# Antibody Fv variants against a Hymenobacter DUF4397 domain-containing protein

The Fv covered a patch of strands and an adjoining loop on a DUF4397 domain-containing protein from Hymenobacter. This surface mixed tyrosines and aliphatic side chains with charged residues and exposed backbone. All structures and binding effects described here were predicted by computation, not measured experimentally.

Target sequence: MKHFILLIFLSLGSLLQVSCQKETVTDGVRVRVKNASSYQFKDVHIDTSGGTNDYGRLNAGKETEYAAYTQAYNYAYIKVTIDGRDLVLQPTDYVGETALESGKYTYRVGVSDLAAGRLSLALEKD

Starting Fv: VH: QVKLVESGGGVVQPGRSLRLSCEASGFTFSKYNMHWVRQAPGKGLEWVAVIFYKYNNIYYADSVKGRFTISRDNSKNTVFMQMDSLRAEDTAVYYCHRERGRPGDLRDYWGQGTLVTVSS VL: DIQMTQSPSTLSASVGDRVTITCRASQFVQNFLAWYQQKPGKAPKLLIYKISSLQSGVPSRFSGSGSETHFTLTISSLQPDDVATYYCQEGFDVRTTFGQGTKVEIK

The prefixes H: and L: mark the binder's heavy and light chains, and unprefixed residues belong to the target. Numbering is sequential along each chain. Each trial was compared with its parent, the best design up to that point.

## Trial 1

The predicted effect of L:R95W, in CDR-L3, was neutral, and the parent was kept. Arginine had hydrogen-bonded to the A116 backbone but lay near the like-charged R118, whereas tryptophan rested against both residues. Added packing and relief of repulsion may have balanced the lost bond.

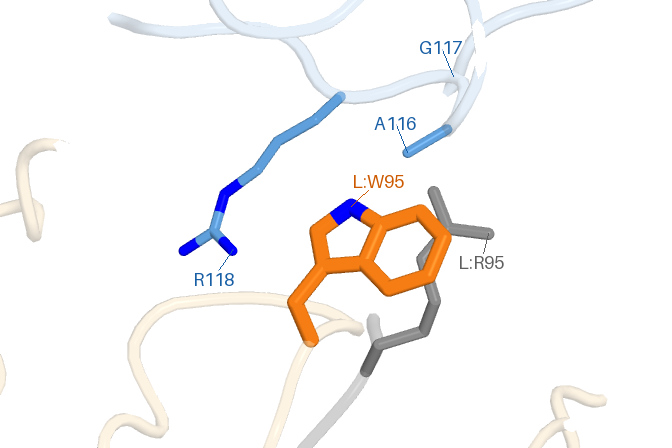
L:R95W beside A116, G117 and R118, with the old side chain gray, the new one orange and target residues blue. Only one of the repeated predictions is pictured each time, with dashes for its possible hydrogen bonds; the description keeps to bonds found in a majority of the models.

## Trial 2

With H:F52N, L:F92I and L:D93L, the Fv was expected to be a much weaker binder. In the parent, H:F52 of CDR-H2 lay against Q90 and T92, and L:F92 of CDR-L3 against L89 and L119. Removing both rings may have been costly, but the variant could not be placed reliably, leaving its contacts unknown.

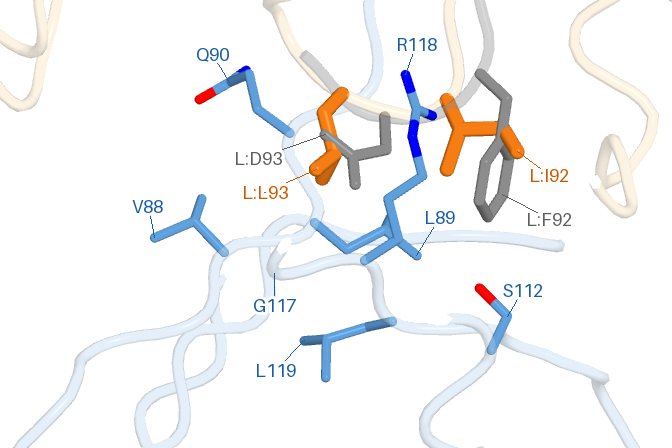
L:D93L and L:F92I near L89, Q90, R118 and L119.

## Trial 3

Combining H:F52Q, H:K54T and L:Y49F had a negative predicted effect. The short, neutral H:T54 lost lysine's salt bridge to D47 and backbone hydrogen bond to Q90. H:Q52 retained packing against Q90 but not T92, the framework residue L:F49 left V95, and H:N57 lost its bond to Q90. A depleted CDR-H2 polar network plausibly contributed.

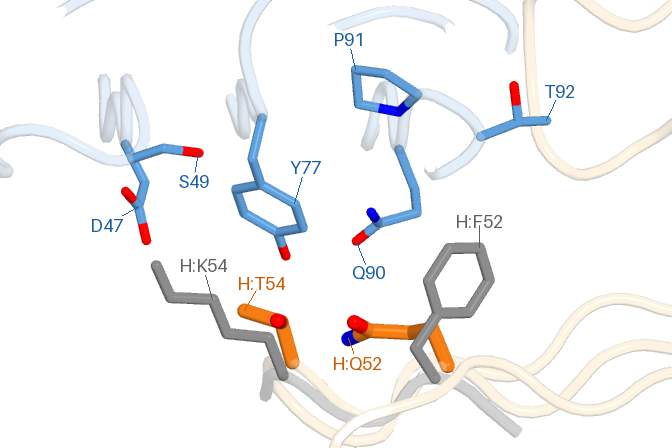
H:F52Q and H:K54T with D47, Q90 and T92.

## Trial 4

H:F52T, H:R100N and L:G91E left predicted binding about the same and were not retained. They removed, respectively, packing against T92, packing against V95 and a backbone hydrogen bond to T92. New contacts from H:Y59 to Q90 and from the L:D1 backbone to D113 may have compensated.

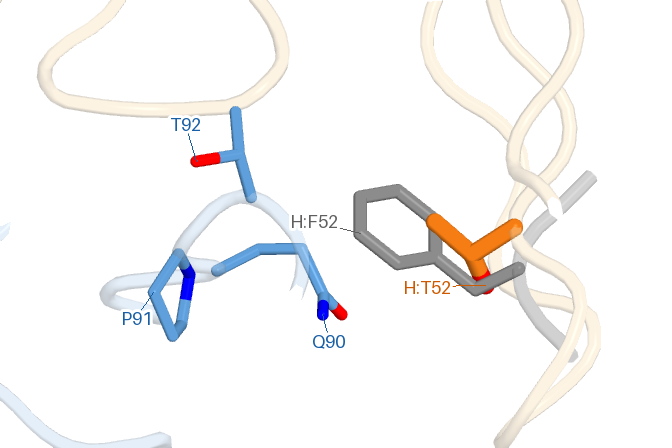
H:F52T next to Q90, P91 and T92.

## Trial 5

The variant carrying L:D93Y, L:V94Q and L:R95W was expected to be a stronger binder and became the parent. Where aspartate had only grazed the target, L:Y93 lay across L89, Q90 and P91. L:Q94 replaced valine's packing with hydrogen bonds to the V88 and Q90 backbone, including a main-chain pairing with Q90. L:W95 merely brushed G117 and had been neutral alone, so the gain probably came from the other changes, which matched a ring to nonpolar surface and an amide to exposed backbone.

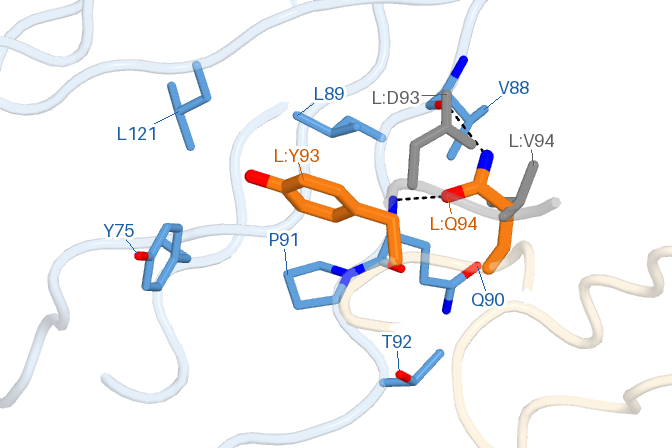
L:D93Y and L:V94Q along V88, L89, Q90 and P91.

## Trial 6

For L:G91R alone, the predicted effect was positive, and the change was carried forward. This CDR-L3 position traded a backbone hydrogen bond to T92 for packing against it. The long side chain may have filled space that glycine left empty.

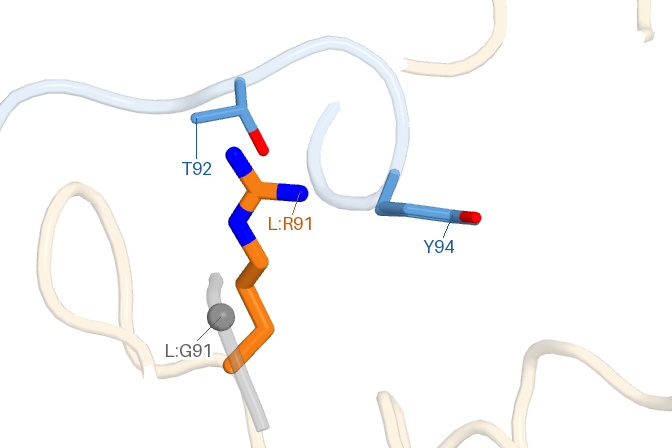
L:G91R near T92 and Y94.

## Trial 7

Together, H:R100M, L:F32M and L:F92Q had a positive predicted effect and entered the parent. In CDR-H3, H:M100 packed against V95, whereas arginine had only skimmed D93. L:M32 in CDR-L1 gave up packing against Y75, but L:Q92, replacing a by then disengaged phenylalanine, met that ring and paired with the T92 backbone. L:N31 also bonded to E97, and L:R91 regained the backbone bond to T92. Closer engagement of the target loop likely helped, although no change was isolated.

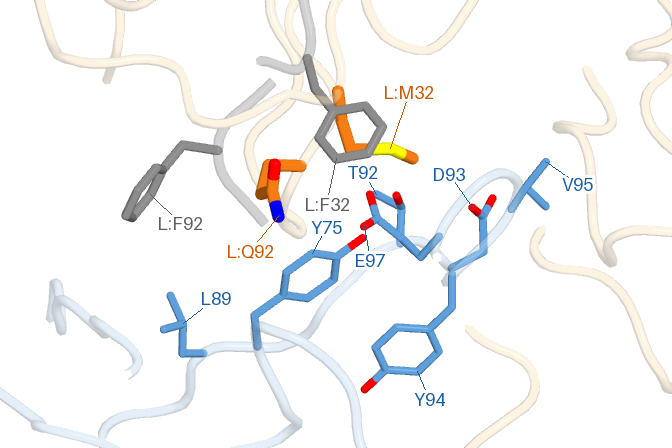
L:F32M and L:F92Q with Y75, T92, V95 and E97.

## Trial 8

A much weaker binder was expected from H:N33Q, H:Y55I and H:R102L. H:Y55 had hydrogen-bonded to H45 and D47 and packed against both and Y77. Isoleucine, lacking the ring and hydroxyl, held none of these contacts. Because the other two positions kept their interactions, loss of this CDR-H2 tyrosine was the likeliest cause.

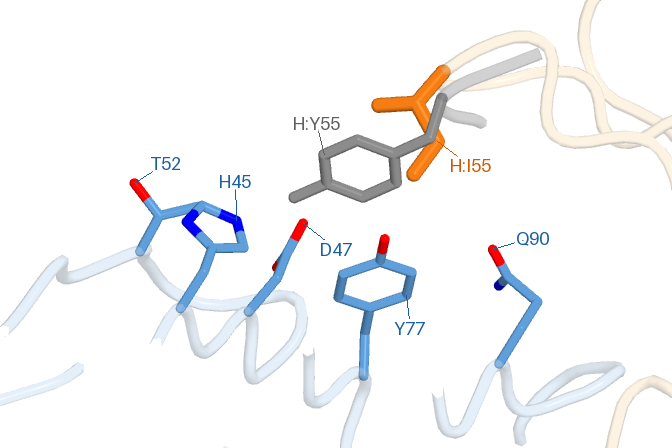
H:Y55I opposite H45, D47 and Y77.

## Trial 9

The predicted effect of L:R91Q with L:Y93S was strongly negative. Glutamine preserved the backbone bond to T92 but not the salt bridge that L:R91 now made with D93. Serine reached only L89, where tyrosine had also covered Y75, Q90 and P91. Either loss could have mattered.

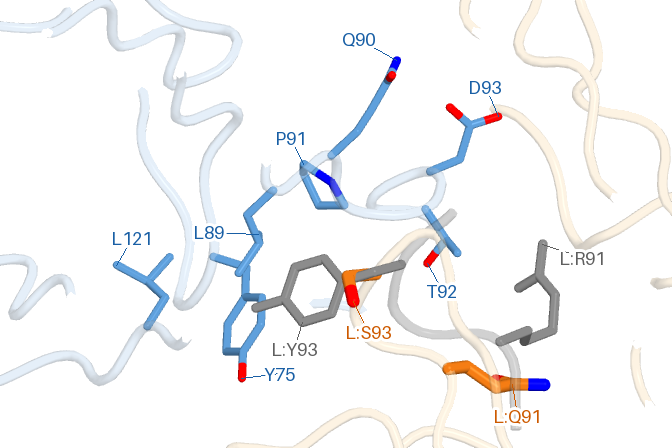
L:Y93S and L:R91Q near Y75, L89, P91 and D93.

## Trial 10

H:F52H, H:Y59H and H:P103V produced a large negative predicted effect. In CDR-H2, H:H52 lost contact with P91, and H:H59 lost tyrosine's hydrogen bond and packing with Q90. Neither residue at H:103 engaged the target. The smaller, more polar rings may have loosened the fit around Q90, and the salt bridge from L:R91 to D93 also disappeared.

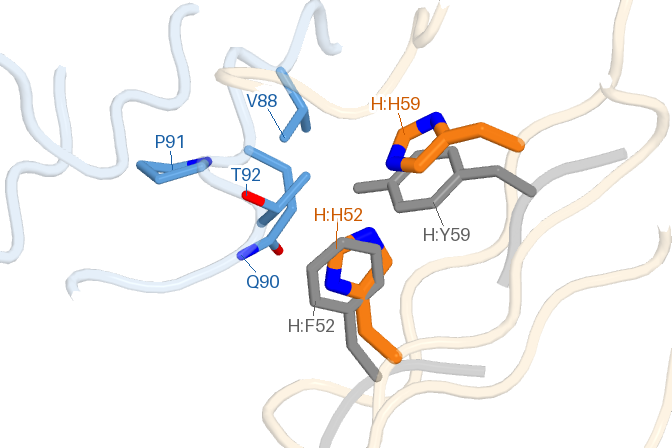
H:F52H and H:Y59H around Q90, P91 and T92.

## Trial 11

The reversion L:Y93D was expected to give a far weaker binder. Aspartate kept contact with L89 and formed a salt bridge to R118, but relinquished Y75, Q90 and P91. The bonds from H:N33 to T92 and L:R91 to D93 were also lost. An ion pair apparently could not replace the ring's broad packing.

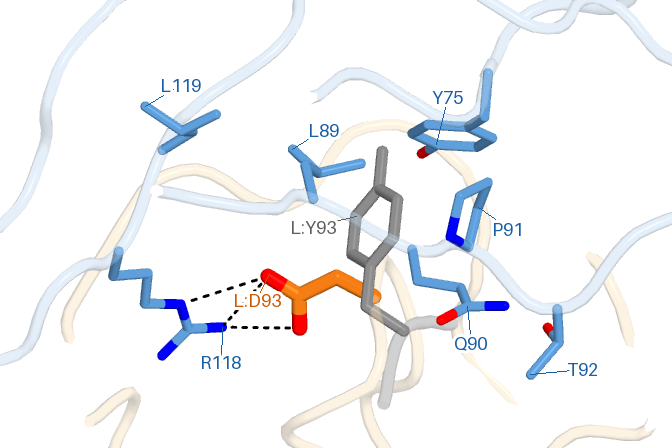
L:Y93D with Y75, L89, P91 and R118.

## Trial 12

For L:Q92M, L:Q94N and L:W95R, the predicted effect was negative. Methionine lost the Y75 packing and T92 backbone pairing, and arginine lost tryptophan's contact with R118. The shorter L:N94 kept the backbone bonds but no longer packed against Q90. New contacts from CDR-L1 to Y75 seemingly fell short of offsetting these CDR-L3 losses.

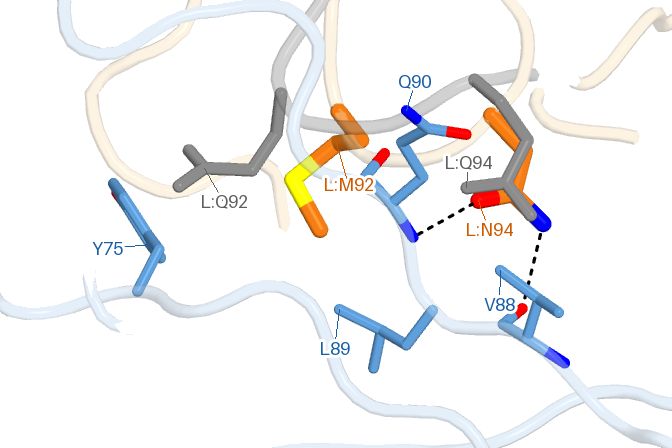
L:Q94N and L:Q92M beside Y75, V88 and Q90.

## Trial 13

The Fv bearing H:F52Y and H:M100F was expected to be a weaker binder. H:Y52 retained Q90 and T92 but lost P91, while H:F100 met V95 as methionine had. H:Y55 also stopped packing against H45. These modest differences did not clearly explain the result.

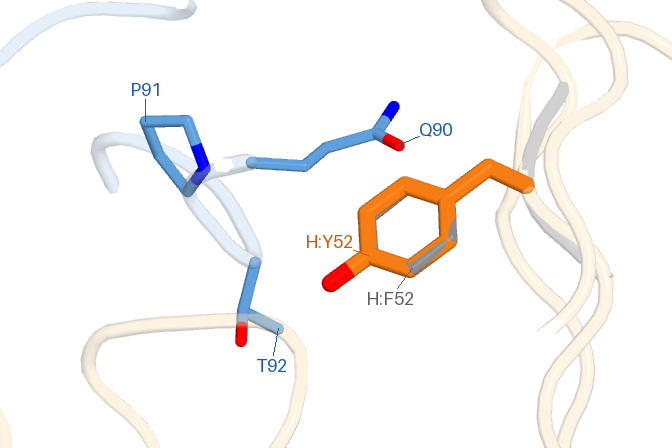
H:F52Y against Q90, P91 and T92.

## Trial 14

On its own, L:Y93S had a strongly negative predicted effect. Packing against Y75, Q90 and P91 again vanished, leaving only L89. This change was therefore sufficient for a large predicted loss without the L:R91Q of trial 9, probably because serine was too small to span the patch.

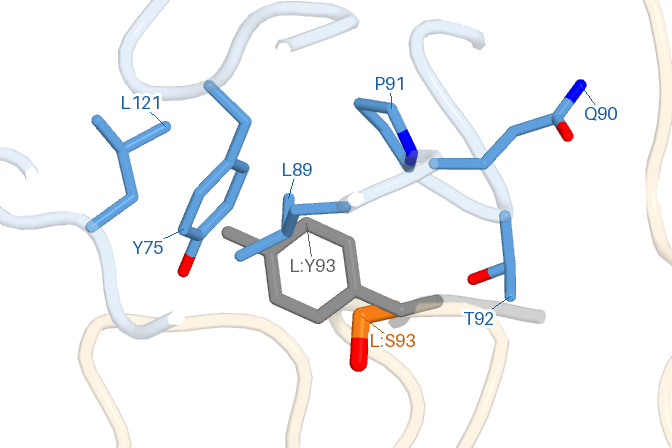
L:Y93S facing Y75, L89, Q90 and P91.

## Trial 15

A weaker binder was predicted with H:N33H, H:G101S and L:N31G. In CDR-H1, H:H33 kept the bond to the T92 backbone and added packing, while H:101 stayed peripheral. Glycine at L:31 removed both the hydrogen bond and the packing with E97, the most evident candidate for the decline.

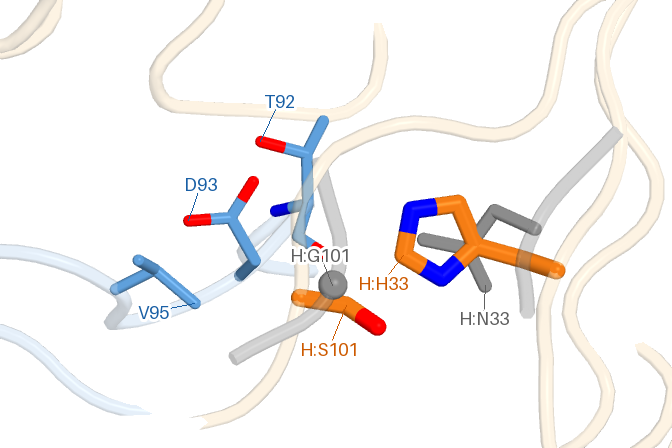
H:N33H and H:G101S near T92, D93 and V95.

## Trial 16

L:Q92Y and L:Q94Y were expected to make a much weaker binder. The glutamines' bonds to the backbone of V88, Q90 and T92 disappeared. L:Y92 lay against R118 instead of Y75, L:Y94 scarcely reached the target, and three CDR-H2 residues lost interactions with Q90. The bulky rings may have prevented the close approach that backbone pairing requires.

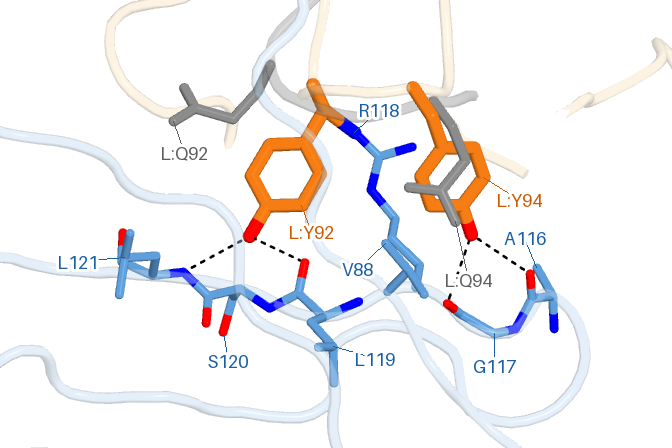
L:Q92Y and L:Q94Y near V88, R118 and L119, with the old binder overlaid on the new pose.

## Trial 17

The predicted effect of H:F29V with H:L106I was positive, and both were kept. In CDR-H3, isoleucine packed against V95, which leucine had only grazed, perhaps because its branching fitted better. H:29 in CDR-H1 had no stable target contact before or after, so any contribution was presumably indirect. Elsewhere, H:E99 settled against T92 and no longer lay near the like-charged D93, and L:M32 reached Y94.

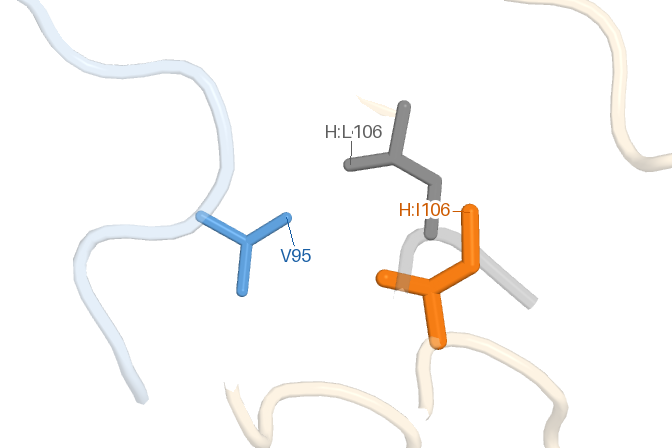
H:L106I beside V95.

## What the predictions favored

The best design came from trial 17 and was expected to be a far stronger binder than the starting Fv, with a confidently modelled interface. It carried H:F29V, H:R100M, H:L106I, L:F32M, L:G91R, L:F92Q, L:D93Y, L:V94Q and L:R95W.

Final Fv: VH: QVKLVESGGGVVQPGRSLRLSCEASGFTVSKYNMHWVRQAPGKGLEWVAVIFYKYNNIYYADSVKGRFTISRDNSKNTVFMQMDSLRAEDTAVYYCHREMGRPGDIRDYWGQGTLVTVSS VL: DIQMTQSPSTLSASVGDRVTITCRASQFVQNMLAWYQQKPGKAPKLLIYKISSLQSGVPSRFSGSGSETHFTLTISSLQPDDVATYYCQERQYQWTTFGQGTKVEIK

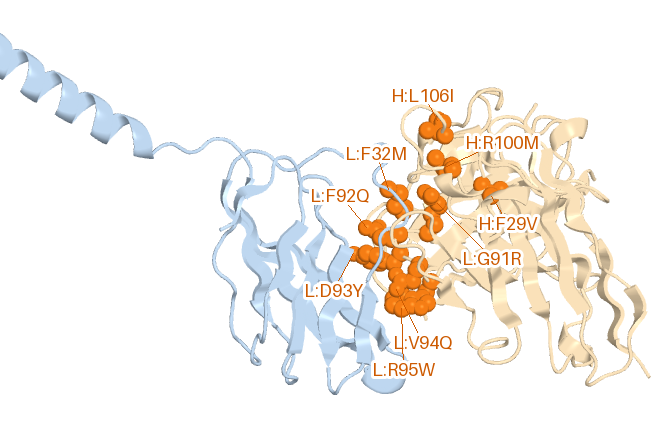
The final complex, with the target pale blue, the binder pale orange and side chains that differ from the start as orange spheres.

The predictions favored a binder that followed the target from V88 to E97, with CDR-L3 at the center. Single changes gave the clearest support: tyrosine at L:93 to span Y75, L89, Q90 and P91, and arginine at L:91 beside T92 and the acidic D93. Combined changes suggested glutamines at L:92 and L:94 for pairing with the target backbone.

Around this core, the evidence also came from grouped changes. In CDR-H2, it favored lysine at H:54 for D47, tyrosine at H:55 for H45, D47 and Y77, and tyrosine at H:59 for Q90. Phenylalanine suited H:52, although threonine was tolerated in one combination. Aliphatic side chains at H:100 and H:106 suited V95, and asparagine at L:31 suited E97.

The predictions argued against small or acidic residues at L:93, paired aromatic rings at L:92 and L:94, and combinations that stripped CDR-H2 of its polar contacts with D47 and Q90.